The target was a TusA-related sulfurtransferase from Aquificales. Its site was a mostly helical, hydrophobic patch bordered by loops and charged side chains.

Target sequence: MSKKEEIKVEGATVPVYRFVEDGITYFEFDTSMLGPPEPMINALAVLKLLDSSDKRVIMINHKKPMGLFDKISDKYDYEIEEIDGKYKIIFKLKE

Starting 65-residue minibinder: NKKGRKMTDKDLKEYKELFLMLYNWFKRRLKKAKSEESKKKVREGYEKRKKIIIQFIREEFGINQ

A model of the two together, with the target as the first chain:
């Protein structure tokens, strides 16, 4: 298992961290200190990396990232977990 | 495979709102920028963010626009 390593992602305005756990590659970023439209733009940039079933994207935000995620649900599944007053959203490719 | 689903009227409205929010964000940051170098960075940041949205739309709907 690798330690979290910051990677450069074109279009991201927050640090994005890459790590591997149990054969799954995770790309994690936190937009909880940003206001609209920055959280969505960061999500769109990082989701470009989600191109295979062995990858996940983790977004941490203070609000549920609204309507746009409903529109991209044809391509991605997501689960939302509420932790410490924030939301952790985990994206994966649809089966 | 379903790369390039058709864009609905709801899709169009939501992307228009996202572009509008980005434009308003750009205008606010441009007003705060004092030097020509800062203004240039703000303009470049706006264009980069627009490209991200456009690229996502192109991949999601899979048709040339």
């Amino acid at each position: 298992m690798s330690k979290k390593e910051e990677i450069k992602v074109e279009g991201a305005t927050v640090p994005v961290y890459r790590f591997v756990e149990d054969g799954i590659t995770y790309f994690e970023f936190d937009t909880s200190m940003l206001g609209p439209p920055e959280p969505m733009i960061n999500a769109l940039a990082v989701l470009k990396l989600l191109d295979s079933s062995d990858k996940r994207v983790i977004m941490i935000n203070h609000k549920k990232p609204m309507g746009l995620f409903d529109k991209i649900s044809d391509k991605y599944d997501y689960e939302i977990e509420e932790i410490d007053g924030k939301y952790k959203i985990i994206f994966k490719l649809k089966e | 495979n379903k790369k390039g689903r058709k864009m609905t009227d709801k899709d169009l409205k939501e992307y228009k709102e996202l572009f509008l929010m980005l434009y308003n964000w750009f205008k606010r940051r441009l007003k705060k920028a004092k030097s020509e170098e800062s203004k240039k960075k703000v303009r470049e940041g706006y264009e980069k963010r627009k490209k991200i949205i456009i690229q996502f739309i192109r991949e999601e709907f899979g048709i040339n626009q």

The binder's first helix initially lay against target Pro37, Glu38, Met40, Leu68 and Lys71, while the second covered Gly11, Ile41, Leu44, Ala45, Ile72 and Tyr76. All structures and binding changes here were computed, not measured. Each variant was made from the best design so far, called the template.

The effect of I52V on predicted binding was strongly positive. In the binder's second helix, Ile52 had rested against target Gly11, Leu44 and Ala45. Valine kept those neighbours and added Ile41. Glycine and alanine allow a close approach, so a shorter side chain probably let the helix sit more snugly. This variant became the template.

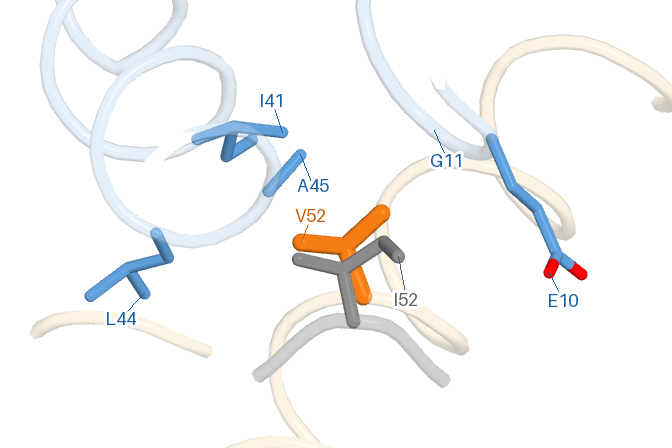
I52V, with the old side chain in gray, the new one in orange, and target Gly11, Ile41, Leu44 and Ala45 in blue. In every panel, a dashed line is a polar contact in that particular model; the discussion ignores those that don't recur across predictions.

With E59K, predicted affinity for the target worsened. Glu59, in the second helix, had only grazed target Lys48 and Lys75, and the new lysine grazed Lys48. Even without close contact, replacing a negative charge with a positive one near these lysines may have been unfavourable. Glu59 was retained.

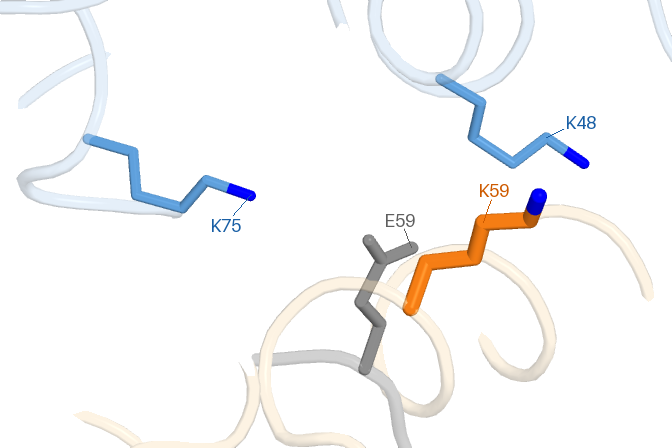
E59K beside target Lys48 and Lys75.

As for Y15D, R49N and F56I together, the binder was predicted to bind far worse and could not be placed reliably. In the template, Tyr15 had touched target Lys71, Arg49 had formed a salt bridge with target Glu38, and Phe56 had covered target Leu44 and Ile72. Losing aromatic surface or the charge pair could each have contributed.

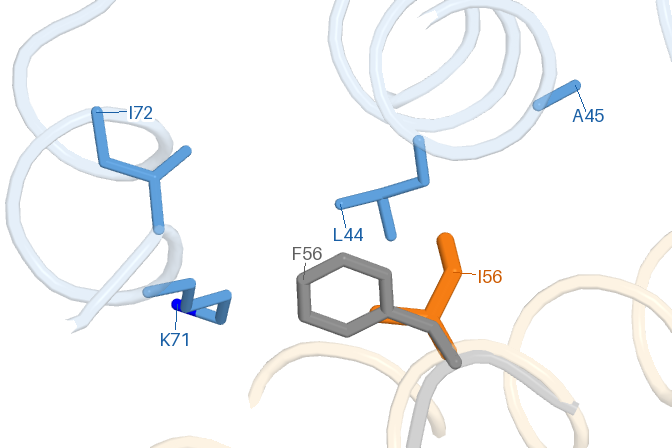
F56I laid onto the template's pose, near target Leu44, Ala45, Lys71 and Ile72.

The effect of R29K on modelled binding was neutral. Neither side chain made a lasting target contact from this first-helix position, and the charge was conserved. A hydrogen bond from binder Gln55 to target Lys48 disappeared at no evident cost. The template was unchanged.

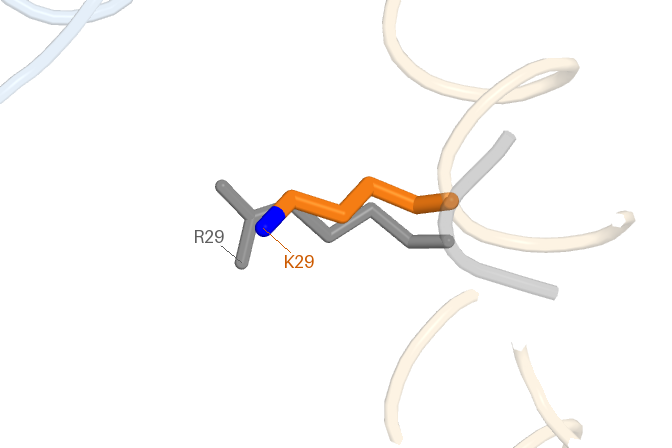
R29K, with no target residue near enough to draw.

With I53E, Q55F and E60R, computed affinity fell sharply, leaving no dependable pose. Along the second helix, Ile53 had leaned on target Ile41, Gln55 had hydrogen-bonded to target Lys48, and Glu60 had skirted target Lys71 and Lys75. A carboxylate against hydrophobic surface and an arginine near lysines were both plausible liabilities.

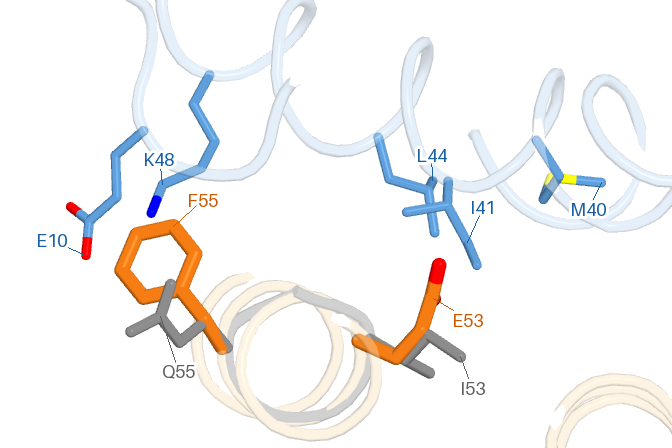
I53E and Q55F laid onto the template's pose, near target Met40, Ile41, Leu44 and Lys48.

As for E14D, M21F and R49E, the binder ended up binding far worse in the model, with its placement uncertain. Binder Glu14 had been near target Asp70, and Met21 against target Pro36 and Pro37. R49E turned the salt-bridge partner of target Glu38 into a like charge, a likely penalty that could not be separated from the other mutations.

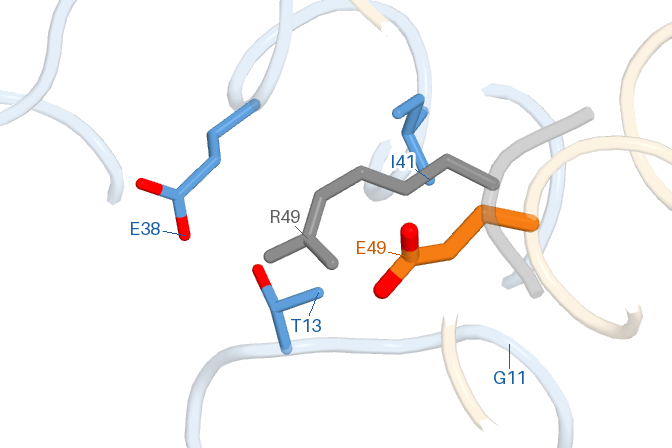
R49E with target Gly11, Thr13, Glu38 and Ile41.

The effect of R5E on predicted binding was neutral. In this template the loop residue Arg5 had no persistent target partner, and glutamate found none, which may explain why charge reversal was tolerated. The binder's own Lys48 lost contact with target Gly11. The mutation was not kept.

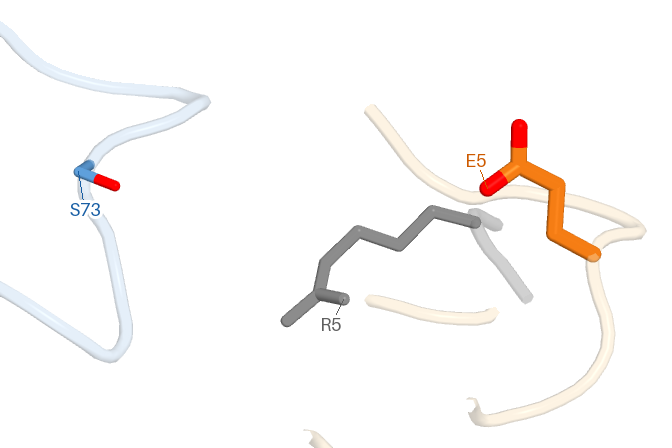
R5E near target Ser73.

With Y15W, predicted affinity improved. Tyr15, in the first helix, had lain against target Lys71, and the larger indole kept that contact while reaching target Leu44, probably burying more hydrophobic surface. Binder Arg5 also gained a hydrogen bond to the backbone of target Lys71. The template now carried I52V and Y15W.

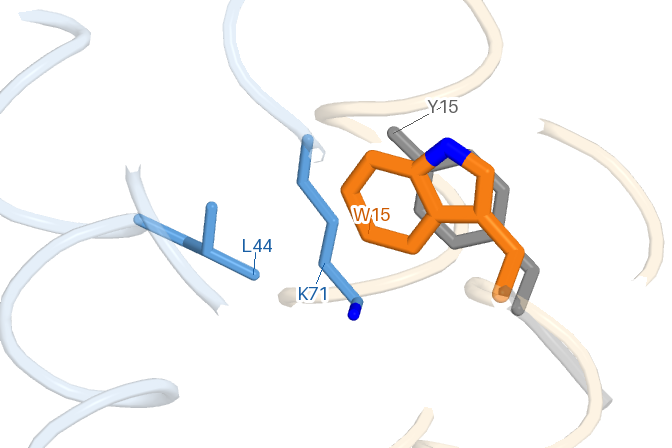
Y15W with target Leu44 and Lys71.

As for R5E, I53M and F56D, the binder was expected to bind far worse, and no trustworthy pose emerged. The mutations replaced the arginine bonded to target Lys71, the isoleucine on target Ile41 and the ring over target Leu44 and Ile72. Burying aspartate there would probably be costly, although it was not tested alone.

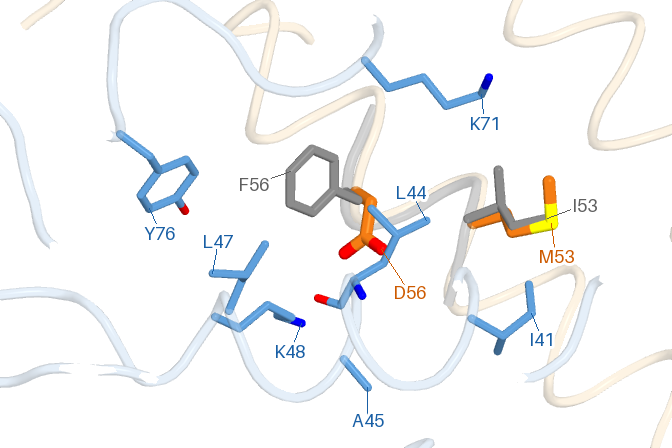
F56D and I53M laid onto the template's pose, near target Ile41, Leu44, Lys48 and Tyr76.

The effect of F56M on computed binding was strongly negative. Binder Phe56 had spanned target Leu44 and Ile72, whereas methionine left Ile72 and lay against Ile41, Leu44 and Ala45. The binder shifted, and its Arg28 gained a hydrogen bond to the backbone of target Pro36, but its Arg5, Met21 and Val52 lost target Lys71, Pro37 and Ile41, respectively. The rigid ring apparently helped hold the binder in register.

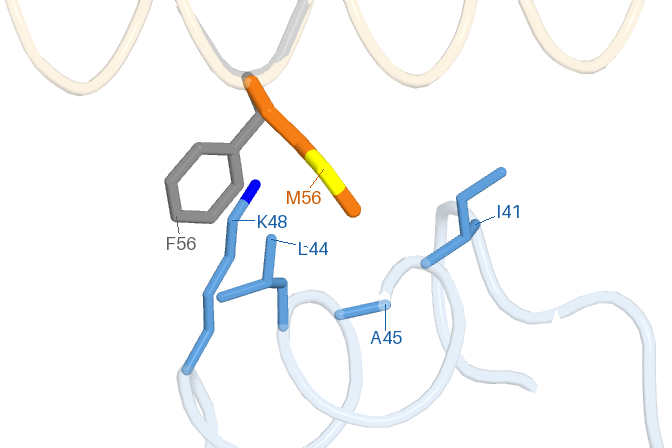
F56M, with the old binder laid onto the new pose, near target Ile41, Leu44, Ala45 and Lys48.

With V52M, modelled affinity worsened greatly, and the binder's position became unclear. Val52 had nestled among target Gly11, Ile41, Leu44 and Ala45. Since valine had also outperformed isoleucine, this spot probably lacked room for a longer side chain.

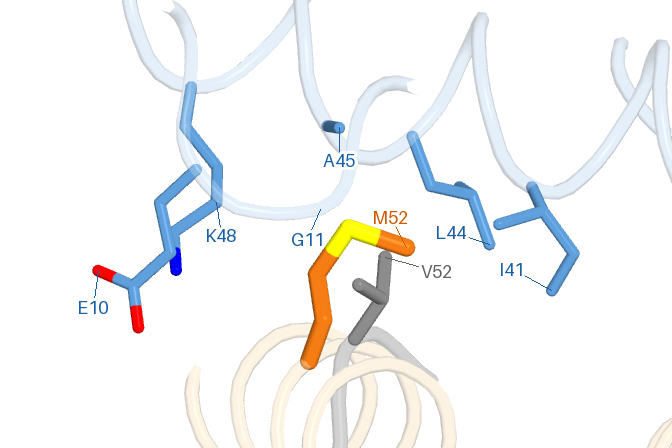
V52M among target Gly11, Ile41, Leu44 and Ala45.

As for E14M, the binder was predicted to bind about as well as before. Glu14, in the first helix, had sat near the like charge of target Asp70 and made a backbone hydrogen bond with target Lys71. Methionine instead touched target Leu68, Lys71 and Ile72. Binder Glu60 gained a salt bridge to target Lys75 while binder Arg5 lost its hydrogen bond, so gains and losses may have cancelled. The template stood.

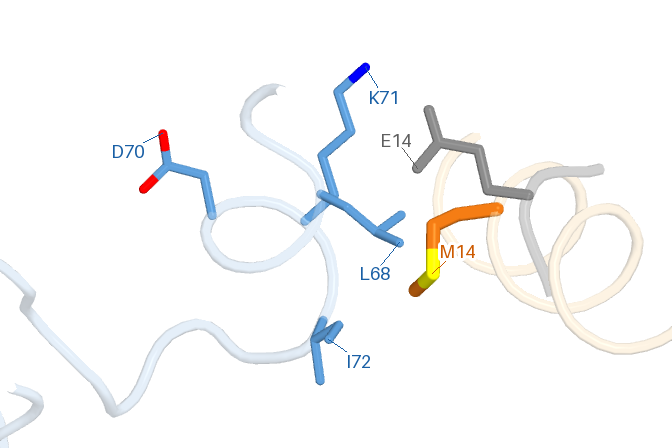
E14M with target Leu68, Asp70, Lys71 and Ile72.

The combined effect of R49H, V52I and F56I on predicted binding was strongly negative. In the second helix, His49 stayed on target Ile41 but lacked the salt bridge to Glu38, Ile52 lost target Ile41 and Leu44, and Ile56 did not reach target Ile72. A new hydrogen bond from binder Trp25 to target Glu38 apparently could not compensate.

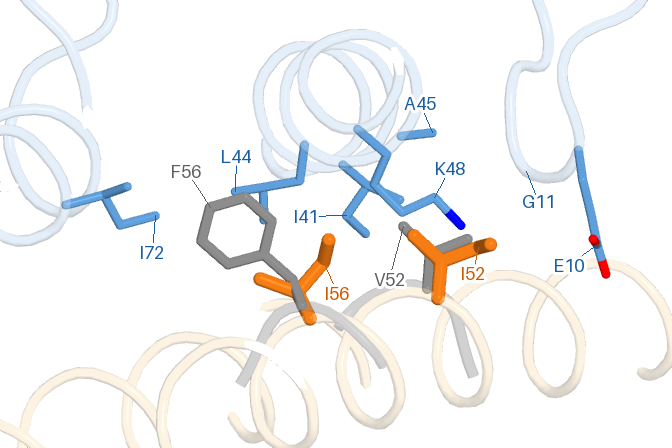
V52I and F56I with target Gly11, Ile41, Leu44, Ala45 and Ile72.

With N1M, I53F and Q55K, expected affinity dropped steeply. Binder residue 1 stayed out of the interface, Phe53 extended from target Ile41 to Met40 and Leu44, and Lys55 pressed against target Lys48. Binder Arg5 lost its hydrogen bond. The contacts did not clearly explain so large a drop, though crowding by the ring or repulsion between lysines was possible.

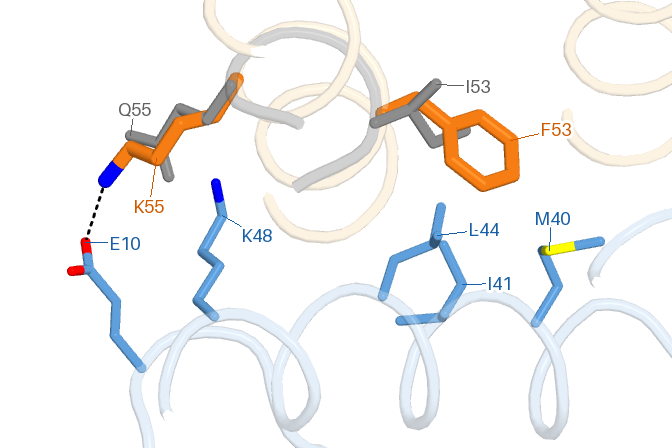
I53F and Q55K with target Met40, Ile41, Leu44 and Lys48.

As for D11Y, L18M and F56V, the binder ended up with far worse predicted binding. Tyr11 gained contact with target Lys71, while Met18 kept target Met40 and traded Lys71 for Leu44. Val56 touched target Leu44 but not Ile72, a loss that echoed F56M without being isolated here.

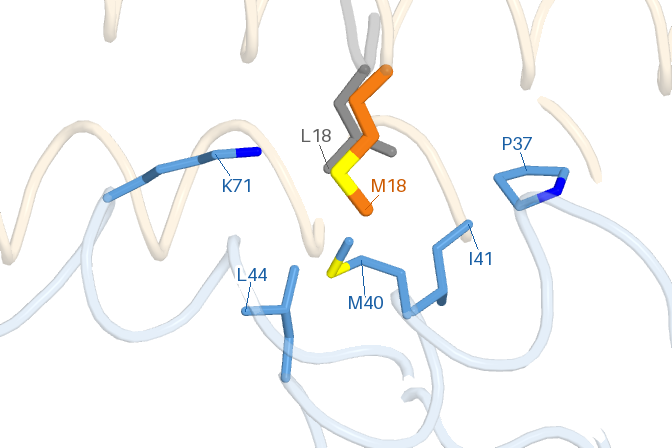
L18M with target Pro37, Met40, Leu44 and Lys71.

The effect of L22Y on modelled binding was strongly negative. Leu22, in the first helix, had sat against target Pro37, and with tyrosine no reliable arrangement was found. The bulkier, hydroxyl-tipped ring may not have fitted beside the proline.

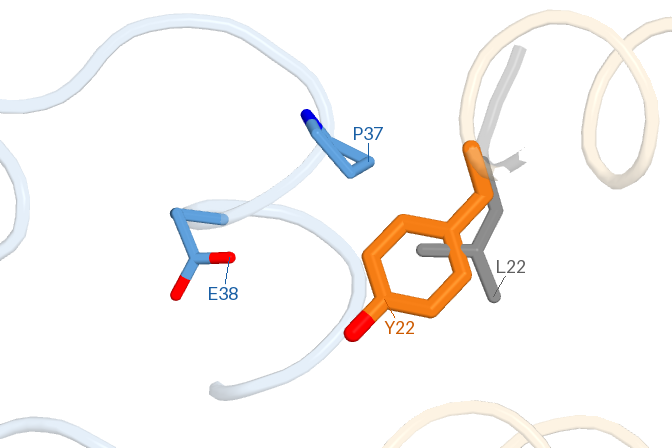
L22Y beside target Pro37 and Glu38.

With R5K, L18V and R49T, computed affinity became much worse. Lys5 formed a salt bridge with target Asp74, but Val18 kept only target Met40, and Thr49 could not replace arginine's bridge to target Glu38. The binder moved, drawing its Val52 and Ile53 off target Ile41 and bringing its Glu60 near target Asp74. Either shortened helix residue might have unsettled the fit.

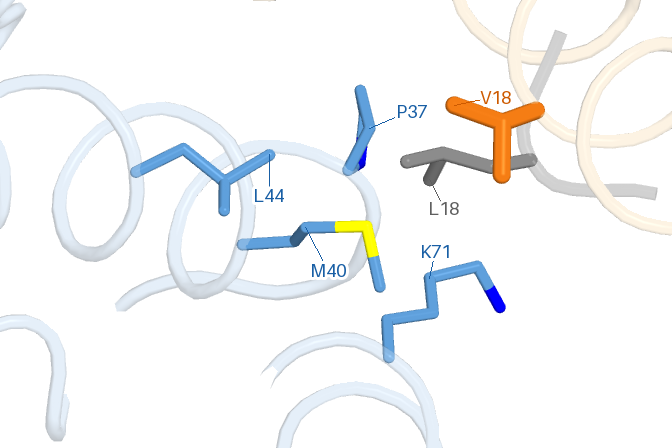
L18V with target Pro37, Met40, Leu44 and Lys71.

As for E14S, F56Y and E60A, the binder was predicted to bind better. Ser14 kept the backbone hydrogen bond with target Lys71, added a further hydrogen bond to it, and removed the like charge near target Asp70. Tyr56 preserved the aromatic contact with target Leu44 and Ile72. Ala60 gave up glutamate's contacts with target Ser73, and binder Glu59 lost its salt bridge to target Lys48. No mutation could be credited alone, and all were kept.

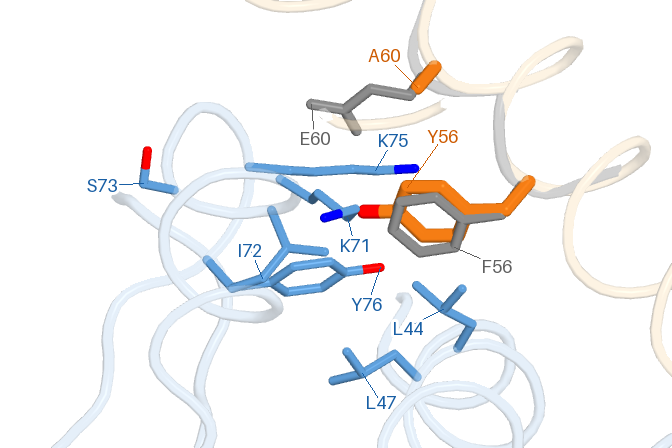
F56Y and E60A with target Leu44, Ile72, Ser73 and Lys75.

That variant was the best overall. It carried E14S, Y15W, I52V, F56Y and E60A, and was predicted to bind far better than the start, with a confidently modelled interface.

Final sequence: NKKGRKMTDKDLKSWKELFLMLYNWFKRRLKKAKSEESKKKVREGYEKRKKVIIQYIREAFGINQ

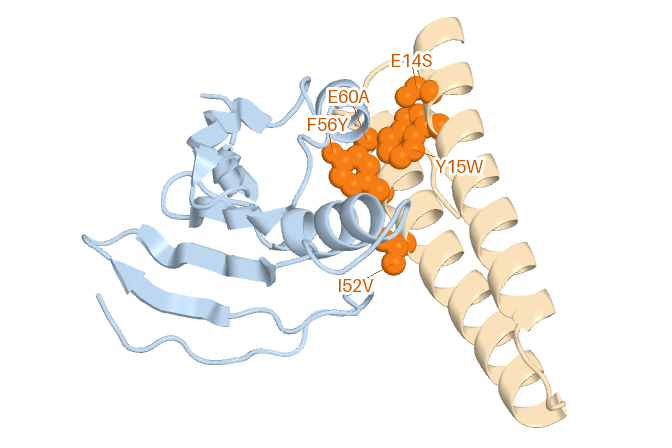
The final complex, with the target in pale blue, the binder in pale orange and side chains that differ from the start as orange spheres.

Overall, the predictions favoured a closely sized hydrophobic face. On the binder's second helix, that meant a small valine at 52 beside target Gly11 and Ala45, and phenylalanine or tyrosine at 56 across target Leu44 and Ile72. Ile53 on target Ile41 and Arg49 paired with target Glu38 also looked worth keeping, although they were only changed in combinations. On the first helix, the favoured design placed tryptophan at 15 against target Leu44 and Lys71, Leu18 on target Met40, and Met21, Leu22 and Trp25 around target Pro37.

Binder positions 5, 14 and 29 tolerated substitution. The predictions argued against longer side chains at 52, non-aromatic residues at 56, tyrosine at 22 and lysine at 59, where the binder faced the target's own lysines.